# Design review: a minibinder against a DUF35 domain-containing protein

The site on this alphaproteobacterial DUF35 domain-containing protein posed a problem of mixed chemistry. Its strands exposed leucine and methionine beside hydroxyl, amide and charged groups, with proline and aromatic rings nearby. A binder had to cover the nonpolar surface without leaving buried polar groups unpaired.

Target sequence: MTDQAITAVVGESLALDEAAPALLGTRCGDCGSLYYPRVVSCRNPECQDKRVVPARIAGRGRLYSFTIQRYRPPALFALEPWQPYALGLVDVEDGLRVMGIVDAPPDDLRIGMPLRLSTLVVNDDAGTAVVTHSFVPDDRADA

Starting binder sequence: MIRELKAKSEKDAAKKLKKEGYTVKEIWQQNPEQALILAENKKGLPATALWYDDGEAYVNEEQ

Predicted structure:
Amino acid sequence: MTDQAITAVVGESLALDEAAPALLGTRCGDCGSLYYPRVVSCRNPECQDKRVVPARIAGRGRLYSFTIQRYRPPALFALEPWQPYALGLVDVEDGLRVMGIVDAPPDDLRIGMPLRLSTLVVNDDAGTAVVTHSFVPDDRADA
Amino acid sequence: MIRELKAKSEKDAAKKLKKEGYTVKEIWQQNPEQALILAENKKGLPATALWYDDGEAYVNEEQ
Repeated sequence: MTDQAITAVVGESLALDEAAPALLGTRCGDCGSLYYPRVVSCRNPECQDKRVVPARIAGRGRLYSFTIQRYRPPALFALEPWQPYALGLVDVEDGLRVMGIVDAPPDDLRIGMPLRLSTLVVNDDAGTAVVTHSFVPDDRADA
Repeated sequence: MIRELKAKSEKDAAKKLKKEGYTVKEIWQQNPEQALILAENKKGLPATALWYDDGEAYVNEEQ
């Protein structure tokens, strides 16, 4: 393996558990600020103790905004075979806004719709898969 | 409607949009290679620009 499995997200920023994926972020132990991707210290300028700890982010949330990538983007962001996709900002319940592909038909997208975290292969190079986090419709109302 | 816009950075893209009469609401950047700019066009309708670090942005807006 010559590259990390995830190039659009640093490989230490996405856990690929068999049961469910999770985003790997960072929380300040003092002010409680949450960060994704991971940071080495708290970025709150009012925080005195800059120490941070690992945090897992389940990534259930609601669609805040989106755009459609209709043209083929740079290779790191292209799907194979190429198809247009929705790129969304998702307000996750953990208290963050996260950007990712919304893996659903563009006509089905509604601002505020519930989403859950998933993964998507964006490139496969000779037995090395590059995956990124994605969001899919969450059809469980009380999950 | 979608169009291309050359920009050296996400901030450059937002600056060019402002000069073209857009109201830039947010610049969202999770990684250095890509940024999403949320805006309104001159008519006050939603617009987005998706910038990539190769210097291309894709502007998408309602007519």

All structures and effects on binding were computed, and none was measured experimentally. Each mutant was made from the running best, initially the starting binder, and every substitution refers to the binder.

## 1. Q34A

In terms of predicted binding, Q34A was a step backward from the running best. The glutamine on binder strand 3 had rested against target F77 and M99, whereas alanine, probably too short to reach them, made no steady contact. Binder E33 also lost target F77.

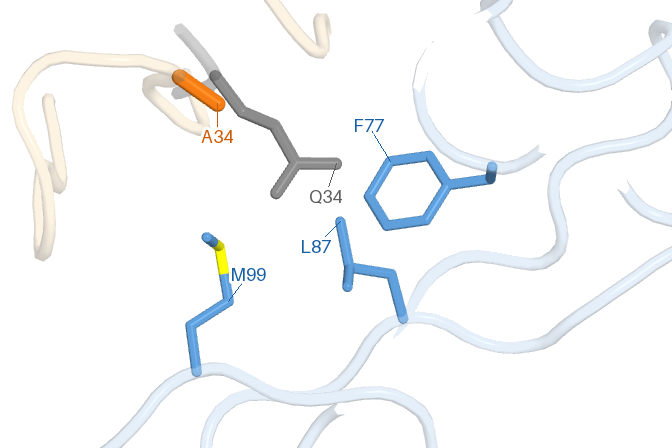
Q34A near target F77, L87 and M99, with the old side chain gray, the new one orange and target residues blue. The close-ups each come from a single predicted structure, whose polar contacts are dashed; the text follows the consensus of the predictions, so the two can differ.

## 2. W28F/Q34V/Y52W

Carrying W28F/Q34V/Y52W, the binder was predicted to attach about as firmly, and the starting design was retained. On strand 2, F28 kept the tryptophan's contacts with target L89, R97 and M99 and added V98. Binder V34 only grazed target M99, while W52 on strand 4 kept only target P74. Gains and losses may have cancelled.

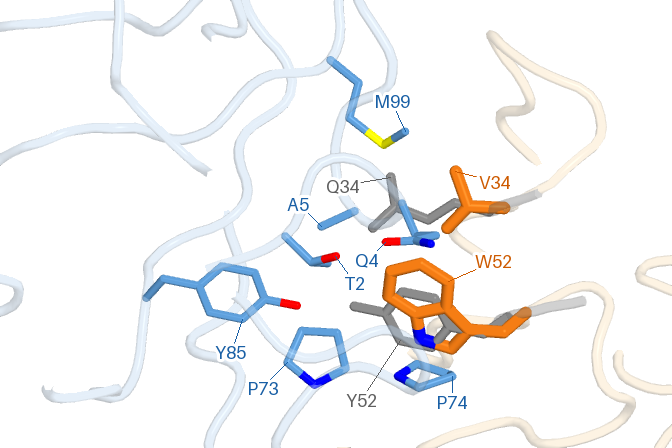
Y52W and Q34V with target residues including P73, P74, Y85 and M99.

## 3. Q34L/L38G/Y58H

Given Q34L/L38G/Y58H, binding was expected to be greatly diminished. Binder Q34 had touched target F77 and M99, L38 had met target S65, and Y58 had leaned on target Y71. The mutant could not be placed reliably, so its contacts offered no explanation.

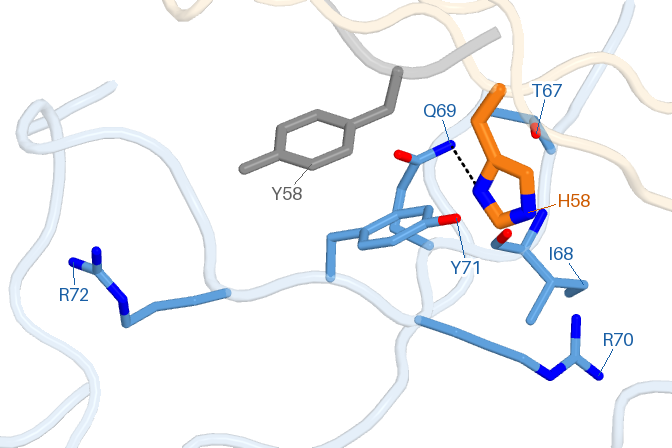
Y58H beside target residues T67 through R72.

## 4. Y52F

Versus the running best, Y52F was predicted to be the weaker binder. The tyrosine had hydrogen-bonded to target Q69 and lain against P73, P74 and F77. Phenylalanine lacks only the hydroxyl, suggesting that this group mattered here, although the mutant's pose was too uncertain to show how.

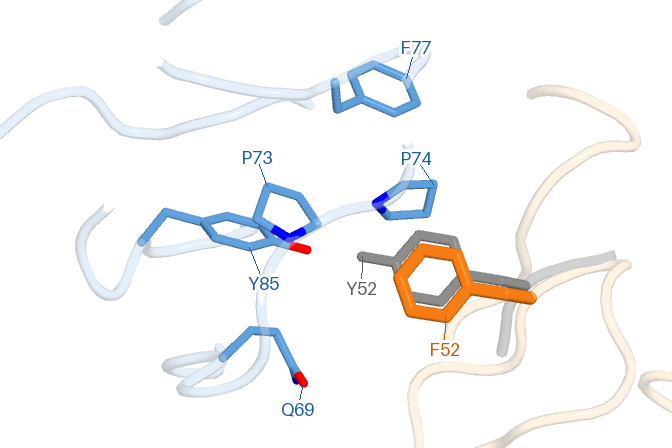
Y52F among target Q69, P73, P74, F77 and Y85.

## 5. W28F/N31F/Y58E

For modelled binding, W28F/N31F/Y58E was an improvement, and it became the running best. Binder F28 again added target V98, and loop residue F31 reached target P37, where asparagine had lacked a steady partner. On strand 5, E58 stayed against target Y71 and gained a hydrogen bond to Q69, whose amide can donate to a carboxylate. No substitution could be credited alone.

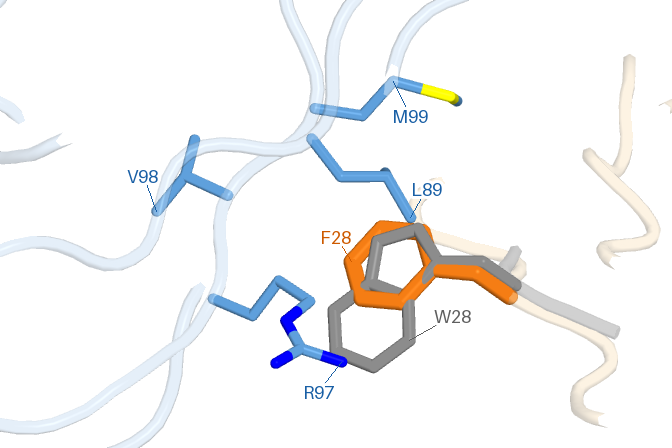
W28F against target L89, R97, V98 and M99.

## 6. Q34E/Y52A/E58R

With Q34E/Y52A/E58R, the binder was expected to attach less firmly. Binder positions 52 and 58 both lost their hydrogen bonds to target Q69, and E26 lost its salt bridge to target R97. New contacts, including a bond from R58 to the backbone of target R72, apparently did not compensate.

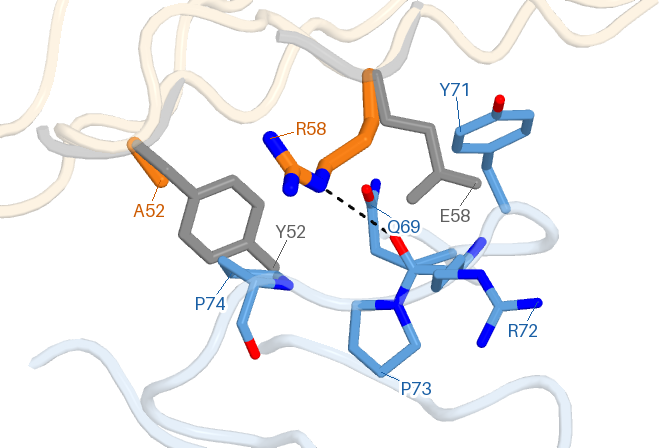
E58R and Y52A near target Q69, Y71, R72 and P74, with the old binder laid onto the new pose.

## 7. Y52Q

Given Y52Q, the model anticipated diminished binding. Glutamine gave up the tyrosine's hydrogen bond to target Q69 and its contact with R72, instead touching P74 and bonding to the A75 backbone. A flexible amide seemed a poor replacement for a rigid ring.

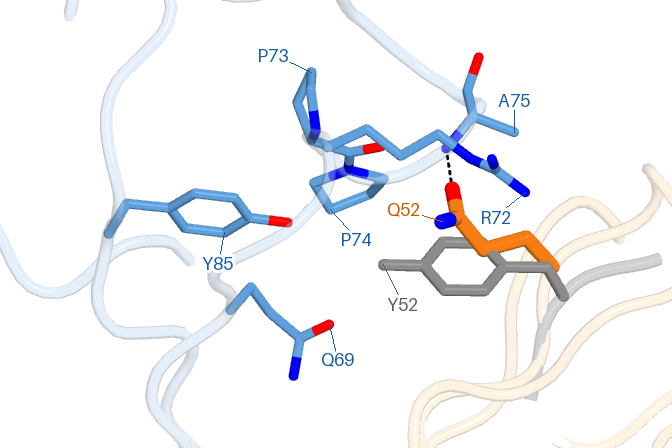
Y52Q with target Q69, R72, P74 and A75.

## 8. E26Y

Against the running best, E26Y was modelled as the weaker binder. On strand 2, tyrosine touched target L89 and hydrogen-bonded to R97, but the glutamate's salt bridge was gone. That arginine appeared to favor a negatively charged partner.

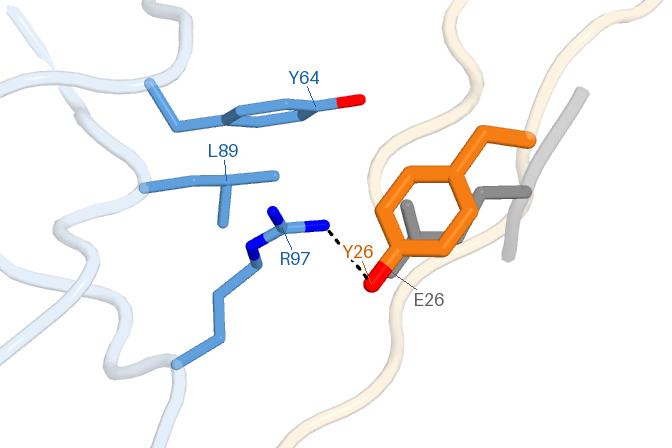
E26Y beside target Y64, L89 and R97.

## 9. L36Y

In terms of predicted binding, L36Y improved on the running best and was carried forward. On strand 3, tyrosine retained the leucine's contacts with target T67, L89 and M99 and extended to S65, F66 and L87. It also hydrogen-bonded to target S65 and the F66 backbone. A ring tipped with a hydroxyl plausibly suited this boundary between nonpolar and polar surface.

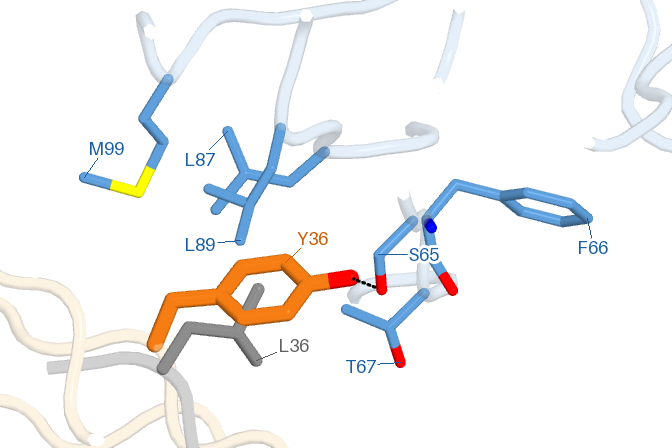
L36Y among target S65, F66, T67, L87, L89 and M99.

## 10. E4I/I27V/Y36L

Carrying E4I/I27V/Y36L, the binder was predicted to attach far less firmly. Restoring leucine removed the hydrogen bonds to target S65 and F66. Binder I4 still met target Y71, and position 27 had no steady contact either way, leaving the reversion as the likeliest cause, though not an isolated one.

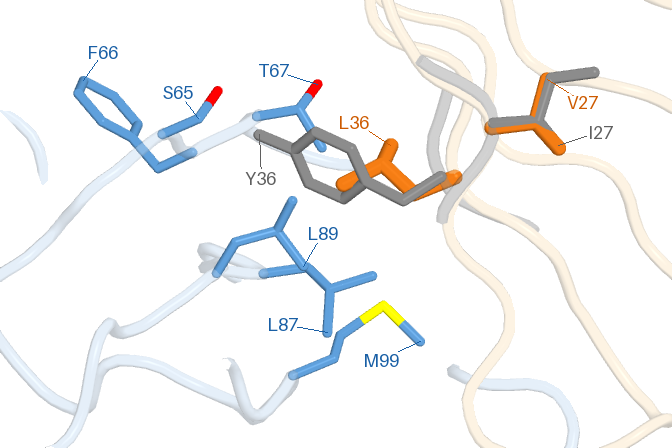
Y36L and I27V with target S65, F66, T67, L87, L89 and M99.

## 11. Q34F

Given Q34F, the expected binding fell sharply. Phenylalanine kept target F77 and M99 and added L87, but binder E33, L38 and L50 lost target F77, L89 and T67, respectively. The ring may have disturbed nearby packing, though the contacts did not explain so large a drop.

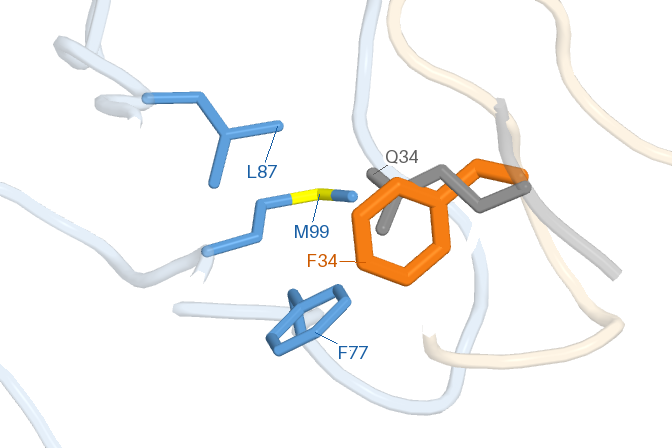
Q34F against target F77, L87 and M99.

## 12. L50F

Versus the running best, L50F was computed to be the weaker binder. This strand 4 position exchanged target T67 for M99, while binder E33 and Q34 both lost target F77. The larger side chain possibly crowded the interface.

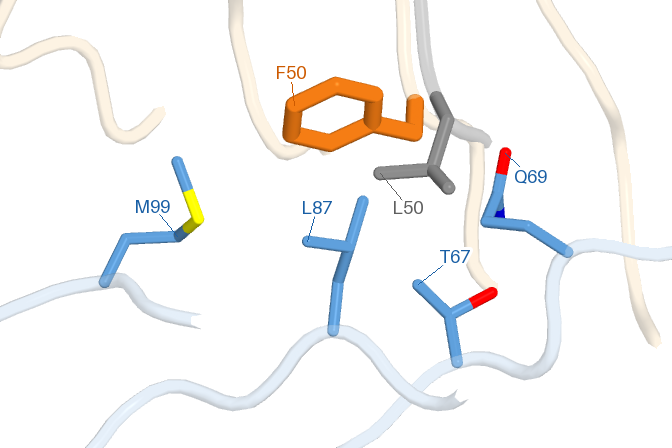
L50F near target T67, Q69, L87 and M99.

## 13. L50T

For predicted binding, L50T was neither a clear gain nor a loss, and leucine stayed. Threonine still touched target Q69 and L87, and a new hydrogen bond to Q69 may have offset the lost contact with T67.

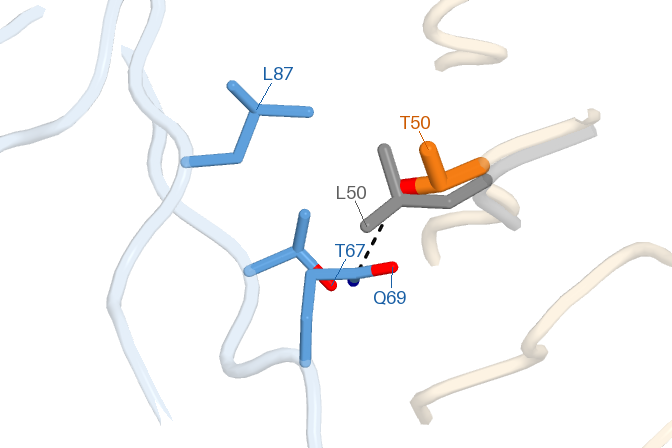
L50T beside target T67, Q69 and L87.

## 14. F28E

With F28E, the binder was expected to hold the target less firmly. The ring had covered target L89, R97, V98 and M99, of which glutamate kept only L89. It formed no salt bridge with R97, suggesting that this spot called for nonpolar bulk despite the nearby charge.

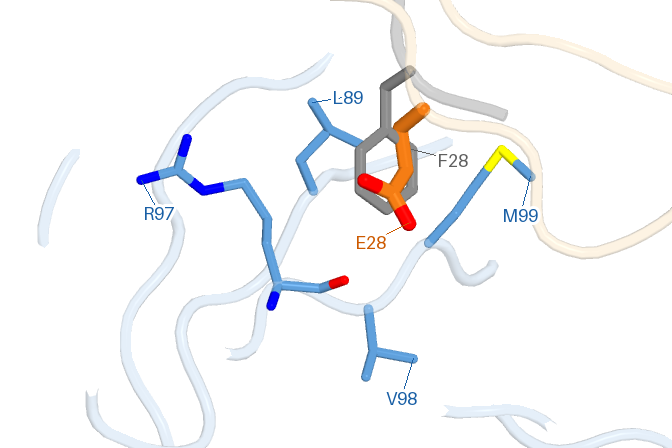
F28E with target L89, R97, V98 and M99.

## 15. E26R/Q34V/N60L

Given E26R/Q34V/N60L, the model expected greatly diminished binding. R26 put a positive charge beside target R97, replacing a salt bridge with likely repulsion. Binder V34 lost target F77, and L60 on strand 5 settled against target T67. The charge reversal was a plausible cause, but was not tested alone.

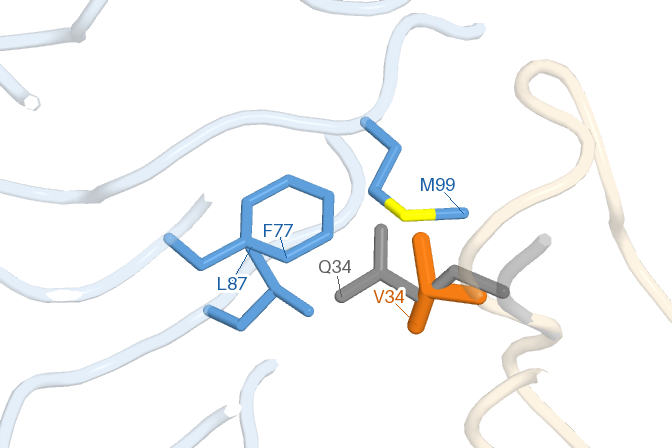
Q34V near target F77, L87 and M99.

## 16. E4D/E33D/N60Q

Compared with the running best, E4D/E33D/N60Q was predicted to bind more weakly. The shorter aspartates seemed to lack reach, as D4 only brushed target Y71 and D33 lost target F77. Binder Q60 gained hydrogen bonds to target T67 and the I68 backbone, but binder E58 lost its bond to target Q69.

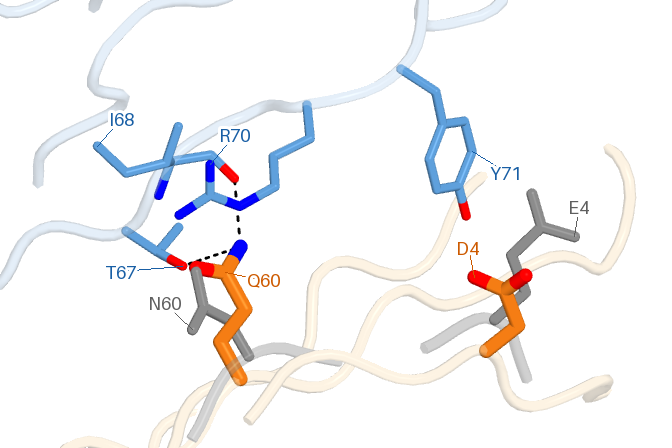
N60Q and E4D with target T67, I68, R70 and Y71.

## 17. Q34M

In modelled binding, Q34M was a step backward. Methionine kept target M99 but not F77, which also lost contact with binder E33 and Y52. A more hydrophobic side chain of similar length apparently could not stand in for glutamine.

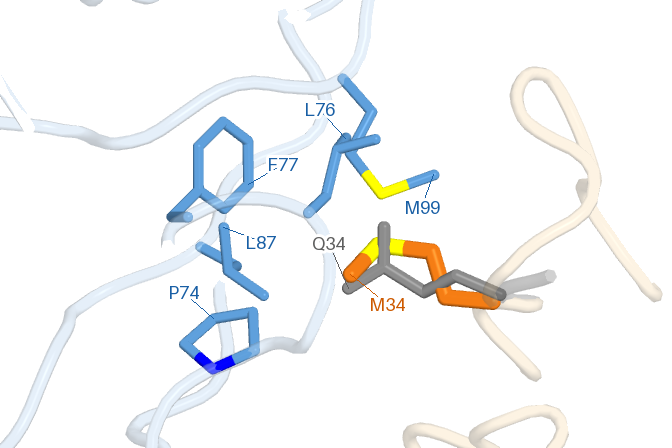
Q34M among target P74, L76, F77, L87 and M99.

## 18. I2Q/F31R/Y52W

Carrying I2Q/F31R/Y52W, the binder was predicted to attach less firmly. On strand 1, Q2 kept target R70 but lost Y71, while binder R31 traded target V9 and P37 for V10. W52 preserved the tyrosine's contacts, including the bond to target Q69, so the cost may have lain with the polar replacements.

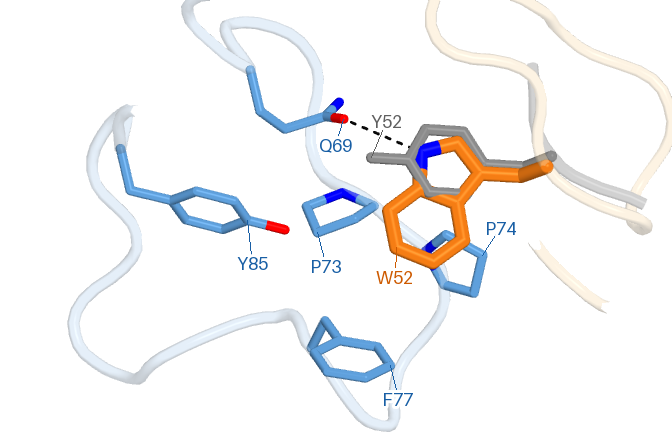
Y52W against target Q69, P73, P74, F77 and Y85.

## 19. Q30H/D53L/E58T

Given Q30H/D53L/E58T, binding was expected to be much diminished. In the binder's loops, H30 kept the bond to the target M99 backbone, and position 53 still made no steady contact. T58 lost the glutamate's hydrogen bonds to target Q69 and the R70 and Y71 backbone, a likely but unproven source of the decline.

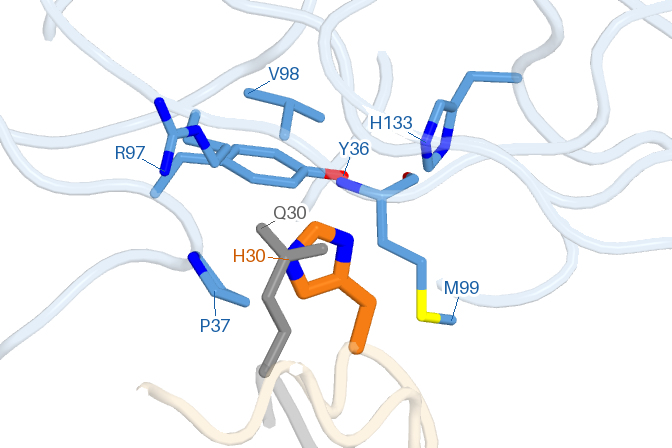
Q30H near target Y36, P37, V98 and M99.

## The final design

The overall best was mutant 9, which carried W28F/N31F/L36Y/Y58E and was predicted to bind far better than the start, with a confidently modelled interface.

Final binder sequence: MIRELKAKSEKDAAKKLKKEGYTVKEIFQQFPEQAYILAENKKGLPATALWYDDGEAEVNEEQ

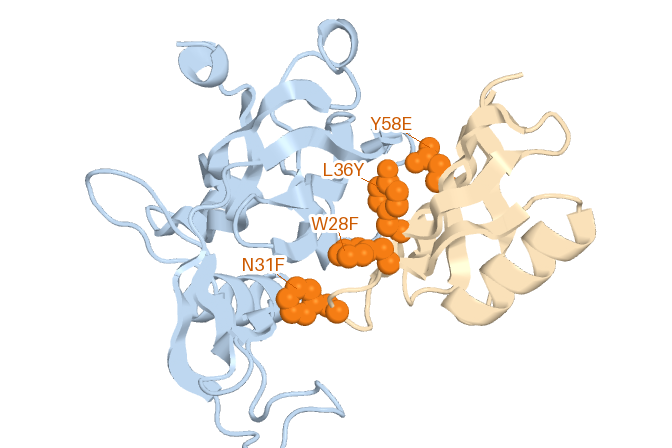
The final complex, with the target pale blue, the binder pale orange and side chains changed from the start as orange spheres.

## What this target wanted from a binder

The predictions most clearly favored tyrosine at binder position 36, covering target L87, L89 and M99 while bonding to S65 and the F66 backbone. They also favored an aromatic ring at binder 28 and an acid at 26, opposite target R97. Around target Q69 to P74, the preferred arrangement was an aromatic hydrogen-bonder at binder 52 and glutamate at 58. Support for binder E58, as for nonpolar I2 and F31, came only from combined substitutions.

Binder position 34 fared best as glutamine, since alanine, methionine and phenylalanine each weakened predicted binding, and valine was tolerated in only one combination. Position 50 accepted leucine or threonine but not phenylalanine. The predictions argued against giving up the salt bridge to target R97, replacing the binder's interface rings with flexible polar side chains, and adding hydrophobic bulk merely because the neighboring target surface was nonpolar.